# Side-chain changes in a nanobody against ribosomal protein uL29

The target is uL29, a protein of the large ribosomal subunit, from Trichormus variabilis.

Target sequence: MPLPKISEARELSDERLVEEITAVKKQLFQLRLQKATRQLDKPHQFRHARHRLAQLLTVEGERKRAAATQSPQE

The site lies on helices and mixes hydrophobic residues, including L28, F29, L33 and F46, with basic ones, including K25, R32, R47 and R50. The binder is a 116-residue nanobody with three binding loops, CDR1 to CDR3, numbered sequentially rather than by an antibody scheme.

Starting binder: QVQLVESGGGLVQPGGRLRLSCAASGFTLPIIMAQWYRQSPGTERELVAAIIPHDGMTDYGDSVKGRFTISRDNAKTTVYLEMNSLKPEDTATYYCSADDADGTYWGRGTQVTVSS

Folding the sequences together gives this model.
């Protein structure tokens, strides 16, 4: 399974970005905390999710900094 | 070089409390997830609690829900485990673990012994 690309995260709308961050966080907990997750027949799922979340958070941070540099005089 | 250093373990009576700390250093990438594991001799390592430092979202193993609290201080790059209502069954070596995008890293562990 190929690792996710940050370009895929950059294509998300602001609304989809929030949804995807939430979904990947839940996936990470499921892969770590359930006894079924110790049966990770697919350890690449955790590695993929880890990379995906890192990329999504990078894009979120970029958008927040861009929004913060715009004057919020309204 | 990444280091995770656990502290705060010790001997405590049943019903007691302890607070473990895990000081992280040397990360060049953001920490995506951190967790506490525990292991008793002759058993497999058990995941106790996990946290995503970005927003503080947490989850817990069933055996510790309601008794243990994981938290973090991002300014100190430190993760904590507050352990309350301790039981003899909680006796184990407790390990801190952290993930960045590239890998998973482990501390050396701290011993917690719950005994009357």
């Amino acid at each position: 399974m190929p690792l996710p690309k940050i370009s895929e995260a950059r294509e998300l709308s602001d609304e989809r970005l929030v949804e995807e961050i939430t979904a990947v966080k839940k996936q990470l907990f499921q892969l770590r905390l359930q006894k079924a997750t110790r049966q990770l027949d697919k350890p690449h799922q955790f590695r993929h999710a880890r990379h995906r979340l890192a990329q999504l958070l990078t894009v979120e941070g970029e958008r927040k900094r861009a929004a913060a540099t715009q004057s919020p005089q309204e | 070089q990444v280091q995770l250093v656990e502290s705060g373990g010790g001997l405590v009576q049943p019903g007691g409390r302890l607070r473990l700390s895990c000081a992280a250093s040397g990360f060049t990438l953001p920490i995506i997830m951190a967790q506490w594991y525990r292991q008793s001799p002759g058993t497999e390592r058990e995941l106790v609690a996990a946290i995503i430092p970005h927003d503080g979202m947490t989850d817990y193993g069933d055996s510790v829900k309601g008794r243990f609290t994981i938290s973090r201080d991002n300014a100190k790059t430190t993760v904590y485990l507050e352990m309350n209502s301790l039981k003899p069954e909680d006796t184990a070596t407790y390990y801190c673990s952290a993930d960045d995008a590239d890998g998973t890293y482990w501390g050396r562990g701290t011993q917690v012994t719950v005994s009357s």

Every effect described here rests on how a predicted interface is rated, so structures and outcomes alike are computed, not measured. Each step is compared with the reference, the best design up to that point.

## M to E at position 57

What happens when this CDR2 methionine becomes glutamate? Predicted affinity holds about level, and the reference stays. The methionine lies against the target's K25 and F29, while the glutamate keeps the F29 contact and forms a salt bridge with K25. The charge pair may simply offset the loss of hydrophobic surface.

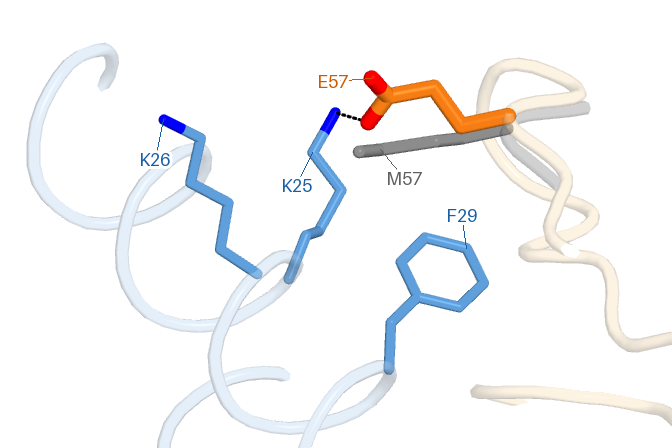
M to E at position 57 near the target's K25, K26 and F29, with the old side chain gray, the new one orange and target residues blue. Each close-up shows one of several predicted models, with close polar atoms joined by dashes; the text counts only contacts that most of the models share.

## G to R at position 103

How does arginine fare in place of this CDR3 glycine? Predicted affinity rises, and the change is carried forward. The glycine hardly reaches the target's R50, but the arginine makes a backbone hydrogen bond to it. The binder's D99 also gains a salt bridge with R50, and its D102 a hydrogen bond to the target's H51. Replacing flexible glycine may steady the loop.

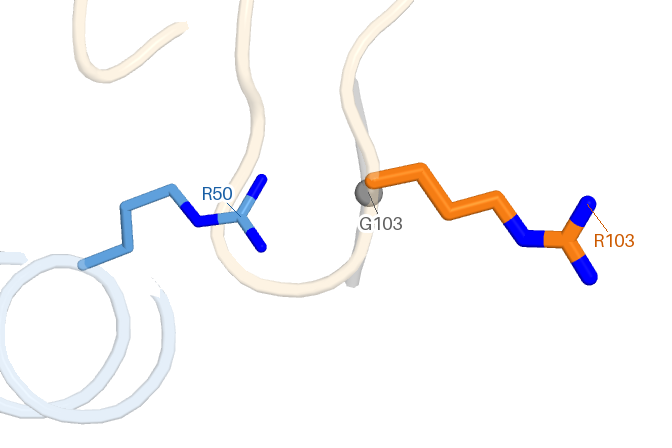
G to R at position 103, with the target's R50.

## I to S at position 52

What does a small polar residue do here in CDR2? Predicted affinity falls sharply. Isoleucine rests on the target's K25 and F29. Serine hydrogen bonds to K25 but leaves F29, and the binder's M33 loses several contacts too. One hydrogen bond seems poor payment for that hydrophobic packing.

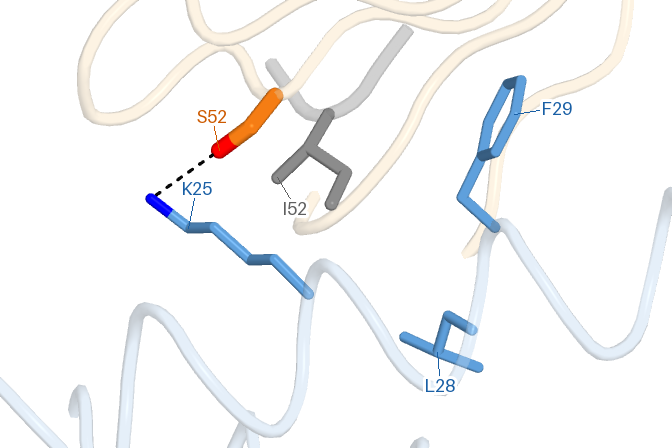
I to S at position 52, with the target's K25, L28 and F29.

## I to M at position 51

And if the neighboring isoleucine becomes methionine? Predicted affinity falls. Both side chains only graze the target's F29, so direct contacts do not explain the result. The binder's D100 loses its backbone hydrogen bond to the target's R50, which suggests an indirect effect.

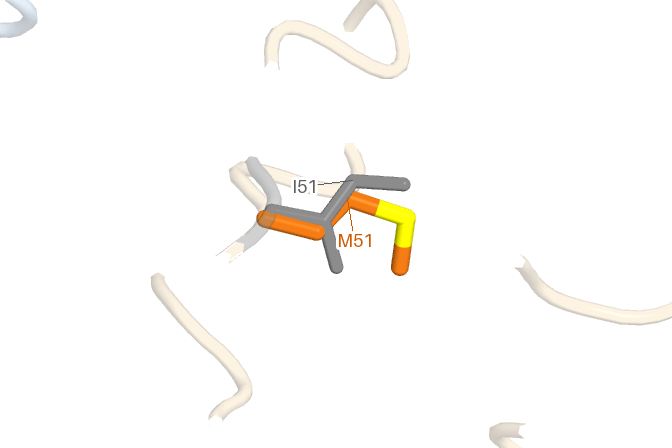
I to M at position 51, with no target residue close enough to draw.

## I to T at position 52

What about threonine, which branches as isoleucine does? The fall in predicted affinity is large. Threonine still meets the target's K25 but not F29, and the binder's M33 and D99 both lose the target's F46. Branching alone appears insufficient without isoleucine's length and nonpolar character.

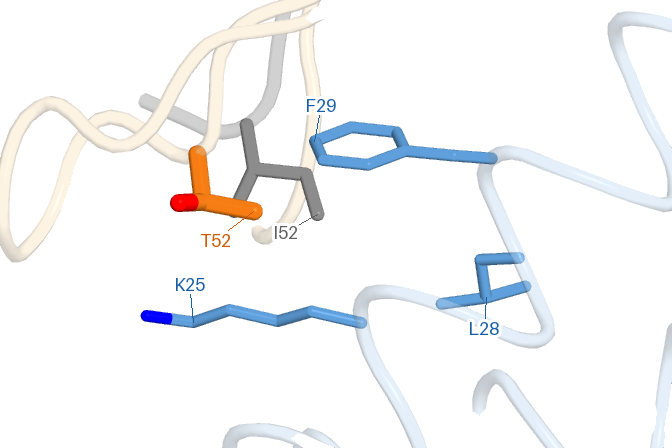
I to T at position 52, with the target's K25, L28 and F29.

## D to G at position 100

What follows from removing this CDR3 side chain? Predicted affinity falls. Backbone hydrogen bonds to the target's R50 disappear both here and at the binder's R103. Glycine has the atoms to make such a bond, so the likelier cause is a looser or reshaped loop.

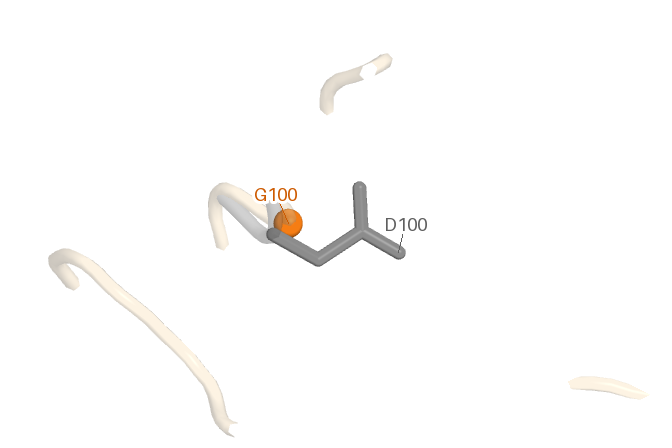
D to G at position 100, with no target residue within drawing range.

## I to R at position 52 and D to S at position 55

How do these two CDR2 changes act together? Predicted affinity falls steeply, and no reliable binding pose emerges. In the reference, the binder's I52 packs against the target's K25 and F29, and its D55 forms a salt bridge with K25. Adding a positive charge near that lysine while removing its acidic partner is plausibly unfavorable, though neither change is isolated.

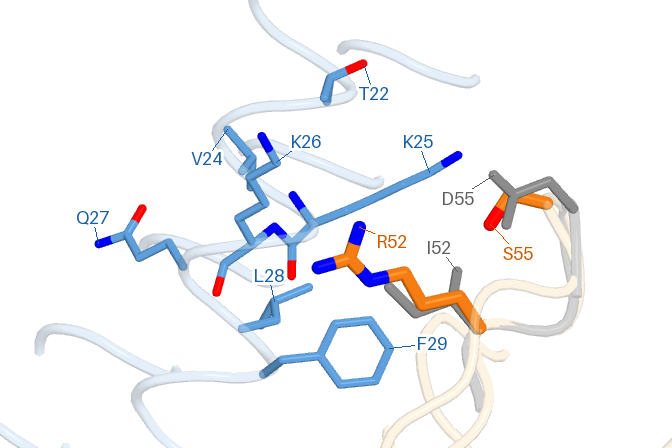
I to R at position 52 and D to S at position 55, laid onto the earlier design's pose, with target residues including K25, L28 and F29.

## M to G at position 33 and D to E at position 100

What comes of pairing a glycine in CDR1 with a longer acid in CDR3? Predicted affinity falls a long way, and the binder cannot be placed with confidence. Its M33 touches the target's L28, F29, R32 and F46 in the reference, a surface glycine cannot fill. The glutamate might also disturb the backbone bond from position 100 to the target's R50, so the cause remains open.

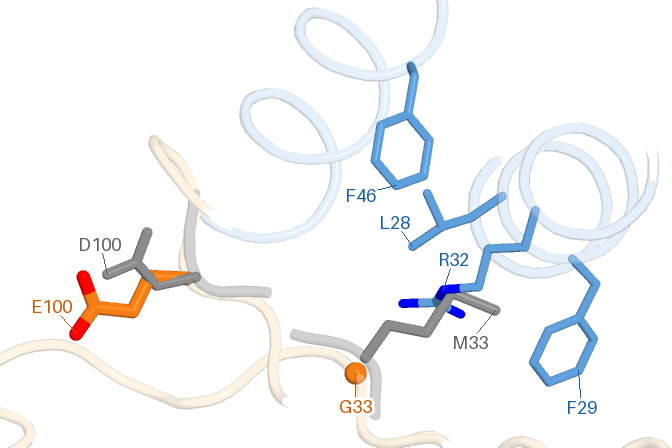
M to G at position 33 and D to E at position 100, with the target's L28, F29, R32 and F46.

## D to W at position 59

What does tryptophan do in place of this CDR2 aspartate? Predicted affinity rises, and this design becomes the reference. Both residues lie against the target's F29 and L33, but a broad aromatic ring probably suits those nonpolar partners better than a charged carboxylate. Nearby, the binder's framework residue Y37 gains a hydrogen bond to the target's R32, while its Q35 and T104 lose theirs.

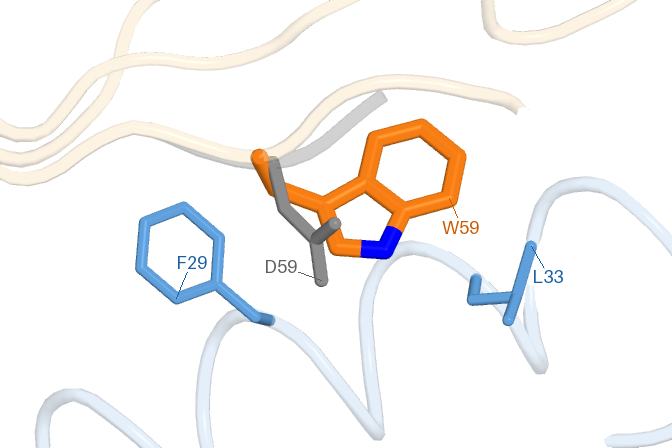
D to W at position 59, with the target's F29 and L33.

## I to W at position 52

Does the same ring suit position 52? Predicted affinity falls heavily. Tryptophan keeps isoleucine's contacts with the target's K25 and F29, but the binder's M57 loses F29 and its D99 loses the target's F46. The bulk may push neighbors out of place, suggesting that size matters here as well as hydrophobicity.

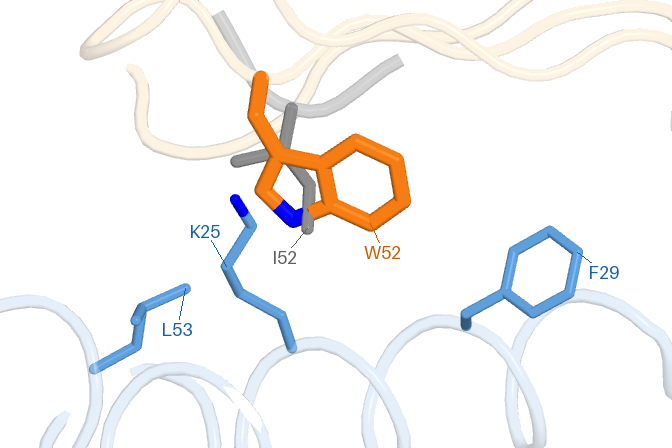
I to W at position 52, with the target's K25, F29 and L53.

## T to V at position 58 and D to R at position 100

What results from a valine in CDR2 and a charge reversal in CDR3? Predicted affinity falls. Before and after, position 58 only brushes the target's F29, and position 100 its R50. However, the binder's D102 and R103 lose hydrogen bonds to the target's H51 and R50, respectively. CDR3 may be shifting, though the two changes cannot be separated.

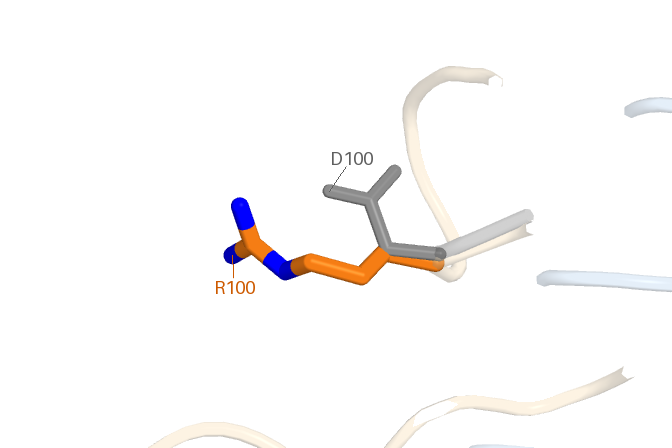
D to R at position 100, with no target residue near enough to show.

## T to V at position 58 and D to A at position 99

Suppose that valine comes with an alanine in CDR3 instead? There is a large fall in predicted affinity. The binder's D99 forms salt bridges with the target's R32 and R50 and packs against F46 and R50, whereas alanine keeps only the packing on R50. With position 58 still at the margin, the lost charge pairs are the likelier cause.

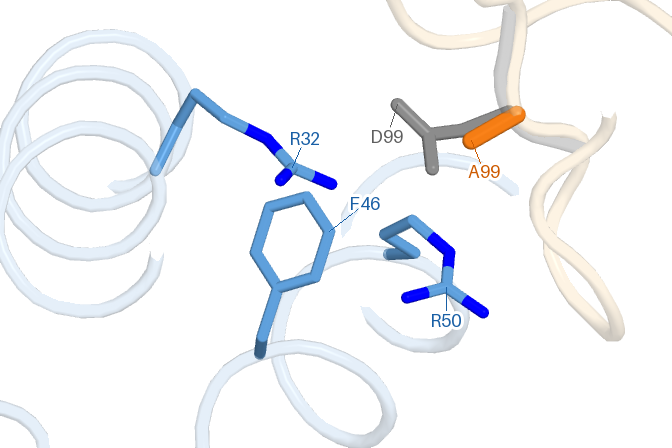
D to A at position 99, with the target's R32, F46 and R50.

## A to N at position 50 and D to T at position 99

How do neutral polar residues serve at these CDR2 and CDR3 positions? Predicted affinity again falls sharply. Threonine gives up both salt bridges and the contact with the target's F46. Asparagine touches the target's F29 as alanine does, but the binder's Q35 and Y37 lose contacts with the target's R32. Either change could contribute, although the missing acid echoes the previous step.

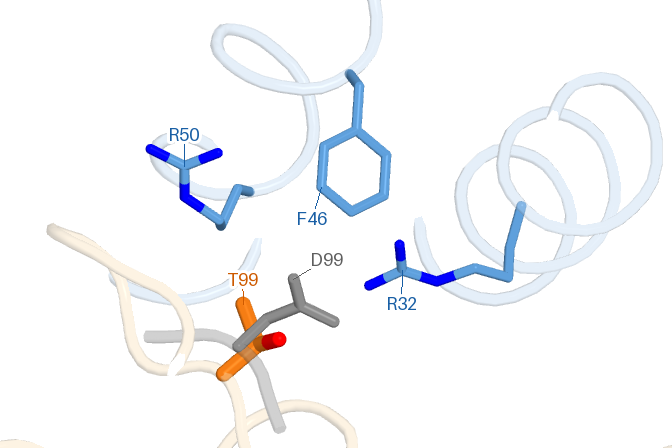
D to T at position 99, with the target's R32, F46 and R50.

## A to L at position 101 and D to L at position 102

What do two leucines do in CDR3? Predicted affinity falls far below the reference. Position 101 still lies against the target's H51 but loses its backbone hydrogen bond there. Position 102 loses a salt bridge with the target's R47 and hydrogen bonds to R50 and H51. Together, the leucines seem poorly matched to this polar, basic surface.

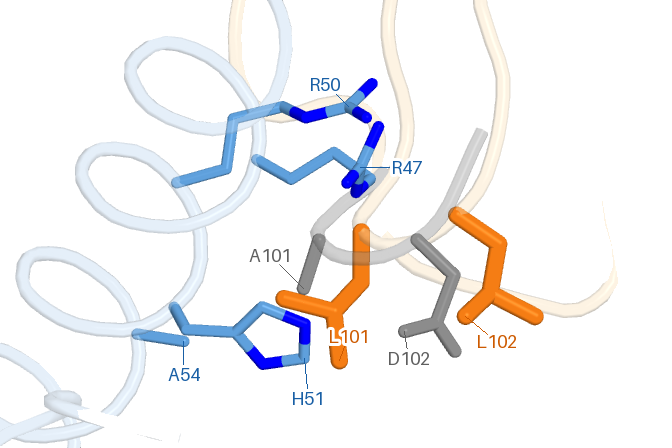
A to L at position 101 and D to L at position 102, with the target's R47, R50, H51 and A54.

## W to M at position 59

Can methionine stand in for the CDR2 tryptophan? Predicted affinity falls. Contacts with the target's F29 and L33 remain, while the binder's T104 replaces its Y37 in hydrogen bonding to the target's R32. A slim, flexible chain probably covers the patch less well than a rigid ring.

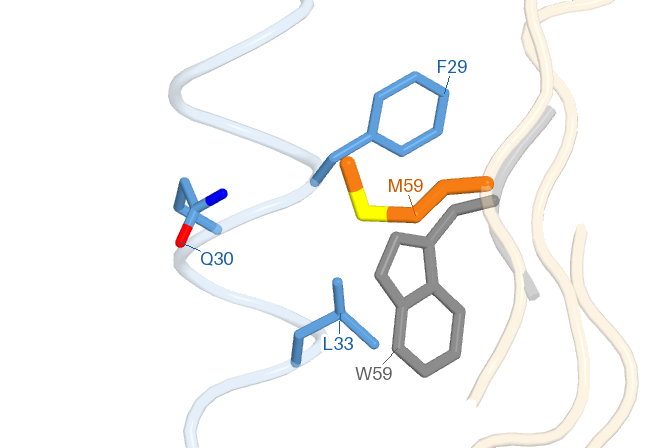
W to M at position 59, with the target's F29, Q30 and L33.

## D to E at position 55 and R to Y at position 103

What about a longer acid in CDR2 with an aromatic residue in CDR3? Predicted affinity rises, and both changes enter the reference. Glutamate keeps the salt bridge with the target's K25, despite sitting near the like-charged E60, and tyrosine keeps the backbone bond to the target's R50. The binder's I52 now reaches the target's L28, and its H54 gains packing and a backbone hydrogen bond with K25. A snugger CDR2 or less positive charge near R50 could explain the gain, but neither change can take the credit alone.

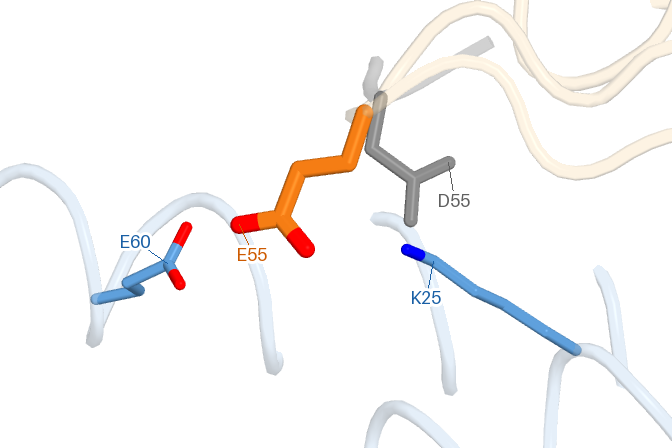
D to E at position 55, with the target's K25 and E60.

## D to K at position 99

What does reversing this CDR3 charge do? Predicted affinity falls steeply, with no dependable pose. The aspartate pairs with the target's R32 and R50, both of which would be expected to repel lysine. This change comes alone, strengthening the inference that position 99 needs its acid.

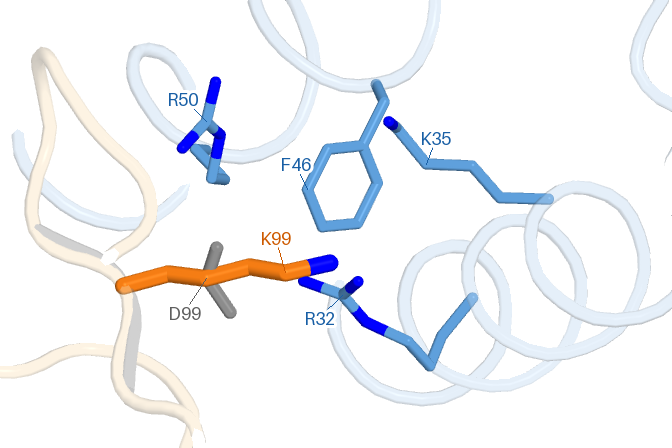
D to K at position 99, laid onto the earlier design's pose, with the target's R32, K35, F46 and R50.

## D to P at position 102

How does proline fare further along the loop? The fall in predicted affinity is large, and the binder's placement becomes uncertain. Proline can reproduce neither aspartate's salt bridge with the target's R47 nor its hydrogen bond to H51. It also restricts the backbone, so lost bonds and altered shape may both matter.

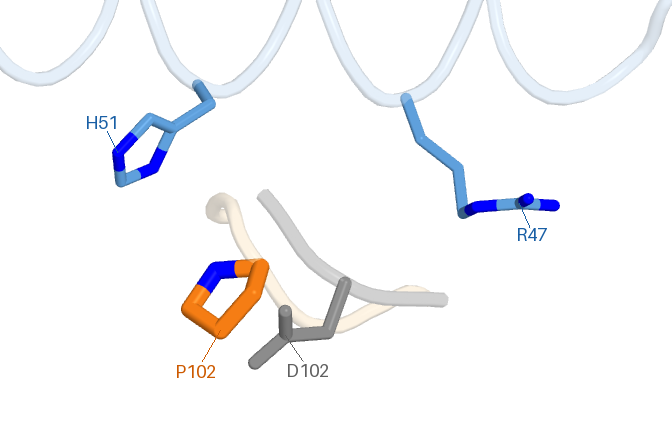
D to P at position 102, with the target's R47 and H51.

## T to G at position 58

What happens without this CDR2 side chain? Predicted affinity is essentially unchanged, and the reference stands. Threonine and glycine each make only marginal contact with the target's F29, so the side chain seems to contribute little.

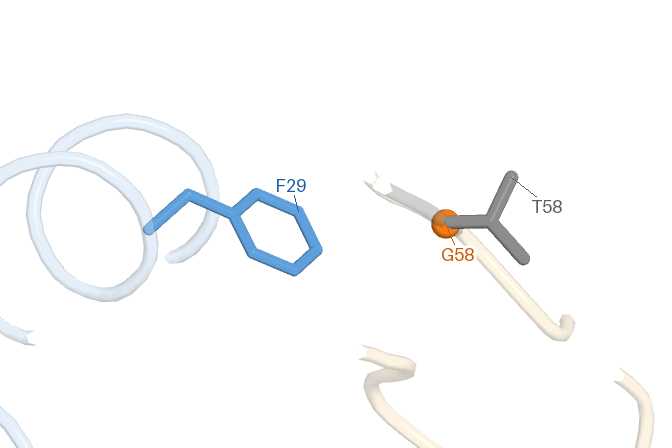
T to G at position 58, with the target's F29.

## What this target wants from a binder

The best design differs from the start by D to E at position 55, D to W at position 59 and G to Y at position 103. Its predicted affinity is far higher, and its interface is modelled with confidence.

Final binder: QVQLVESGGGLVQPGGRLRLSCAASGFTLPIIMAQWYRQSPGTERELVAAIIPHEGMTWYGDSVKGRFTISRDNAKTTVYLEMNSLKPEDTATYYCSADDADYTYWGRGTQVTVSS

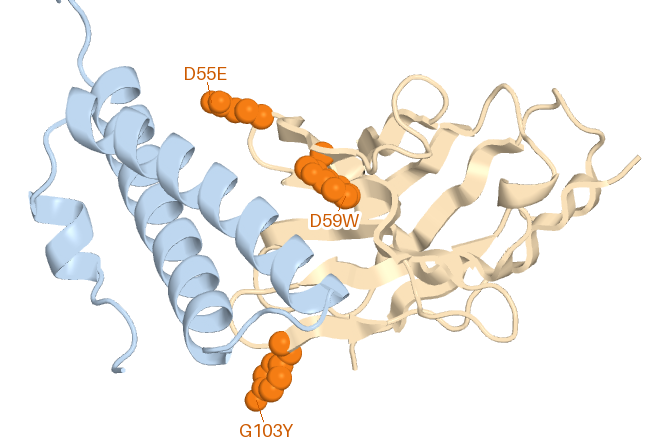
The final complex, with the target pale blue, the binder pale orange and side chains that differ from the start as orange spheres.

Around the target's F29, the predictions favor well-fitted hydrophobic side chains: isoleucine at binder position 52 and tryptophan at 59. The binder's M33 shares this patch, though it is never changed alone. An acid at binder position 55 pairs with the target's K25, while 57 tolerates glutamate and 58 tolerates glycine.

On the basic surface, they favor aspartate at binder position 99, between the target's R32 and R50, and at 102, facing its R47 and H51. Backbone bonds from binder positions 100, 101 and 103 add to this network, with aspartate preferred to glycine at 100, and arginine or tyrosine preferred to glycine at 103.

The predictions argue against removing or reversing the CDR3 acids, putting proline at 102 or methionine at 51, and replacing the binder's I52 with anything small and polar or much bulkier.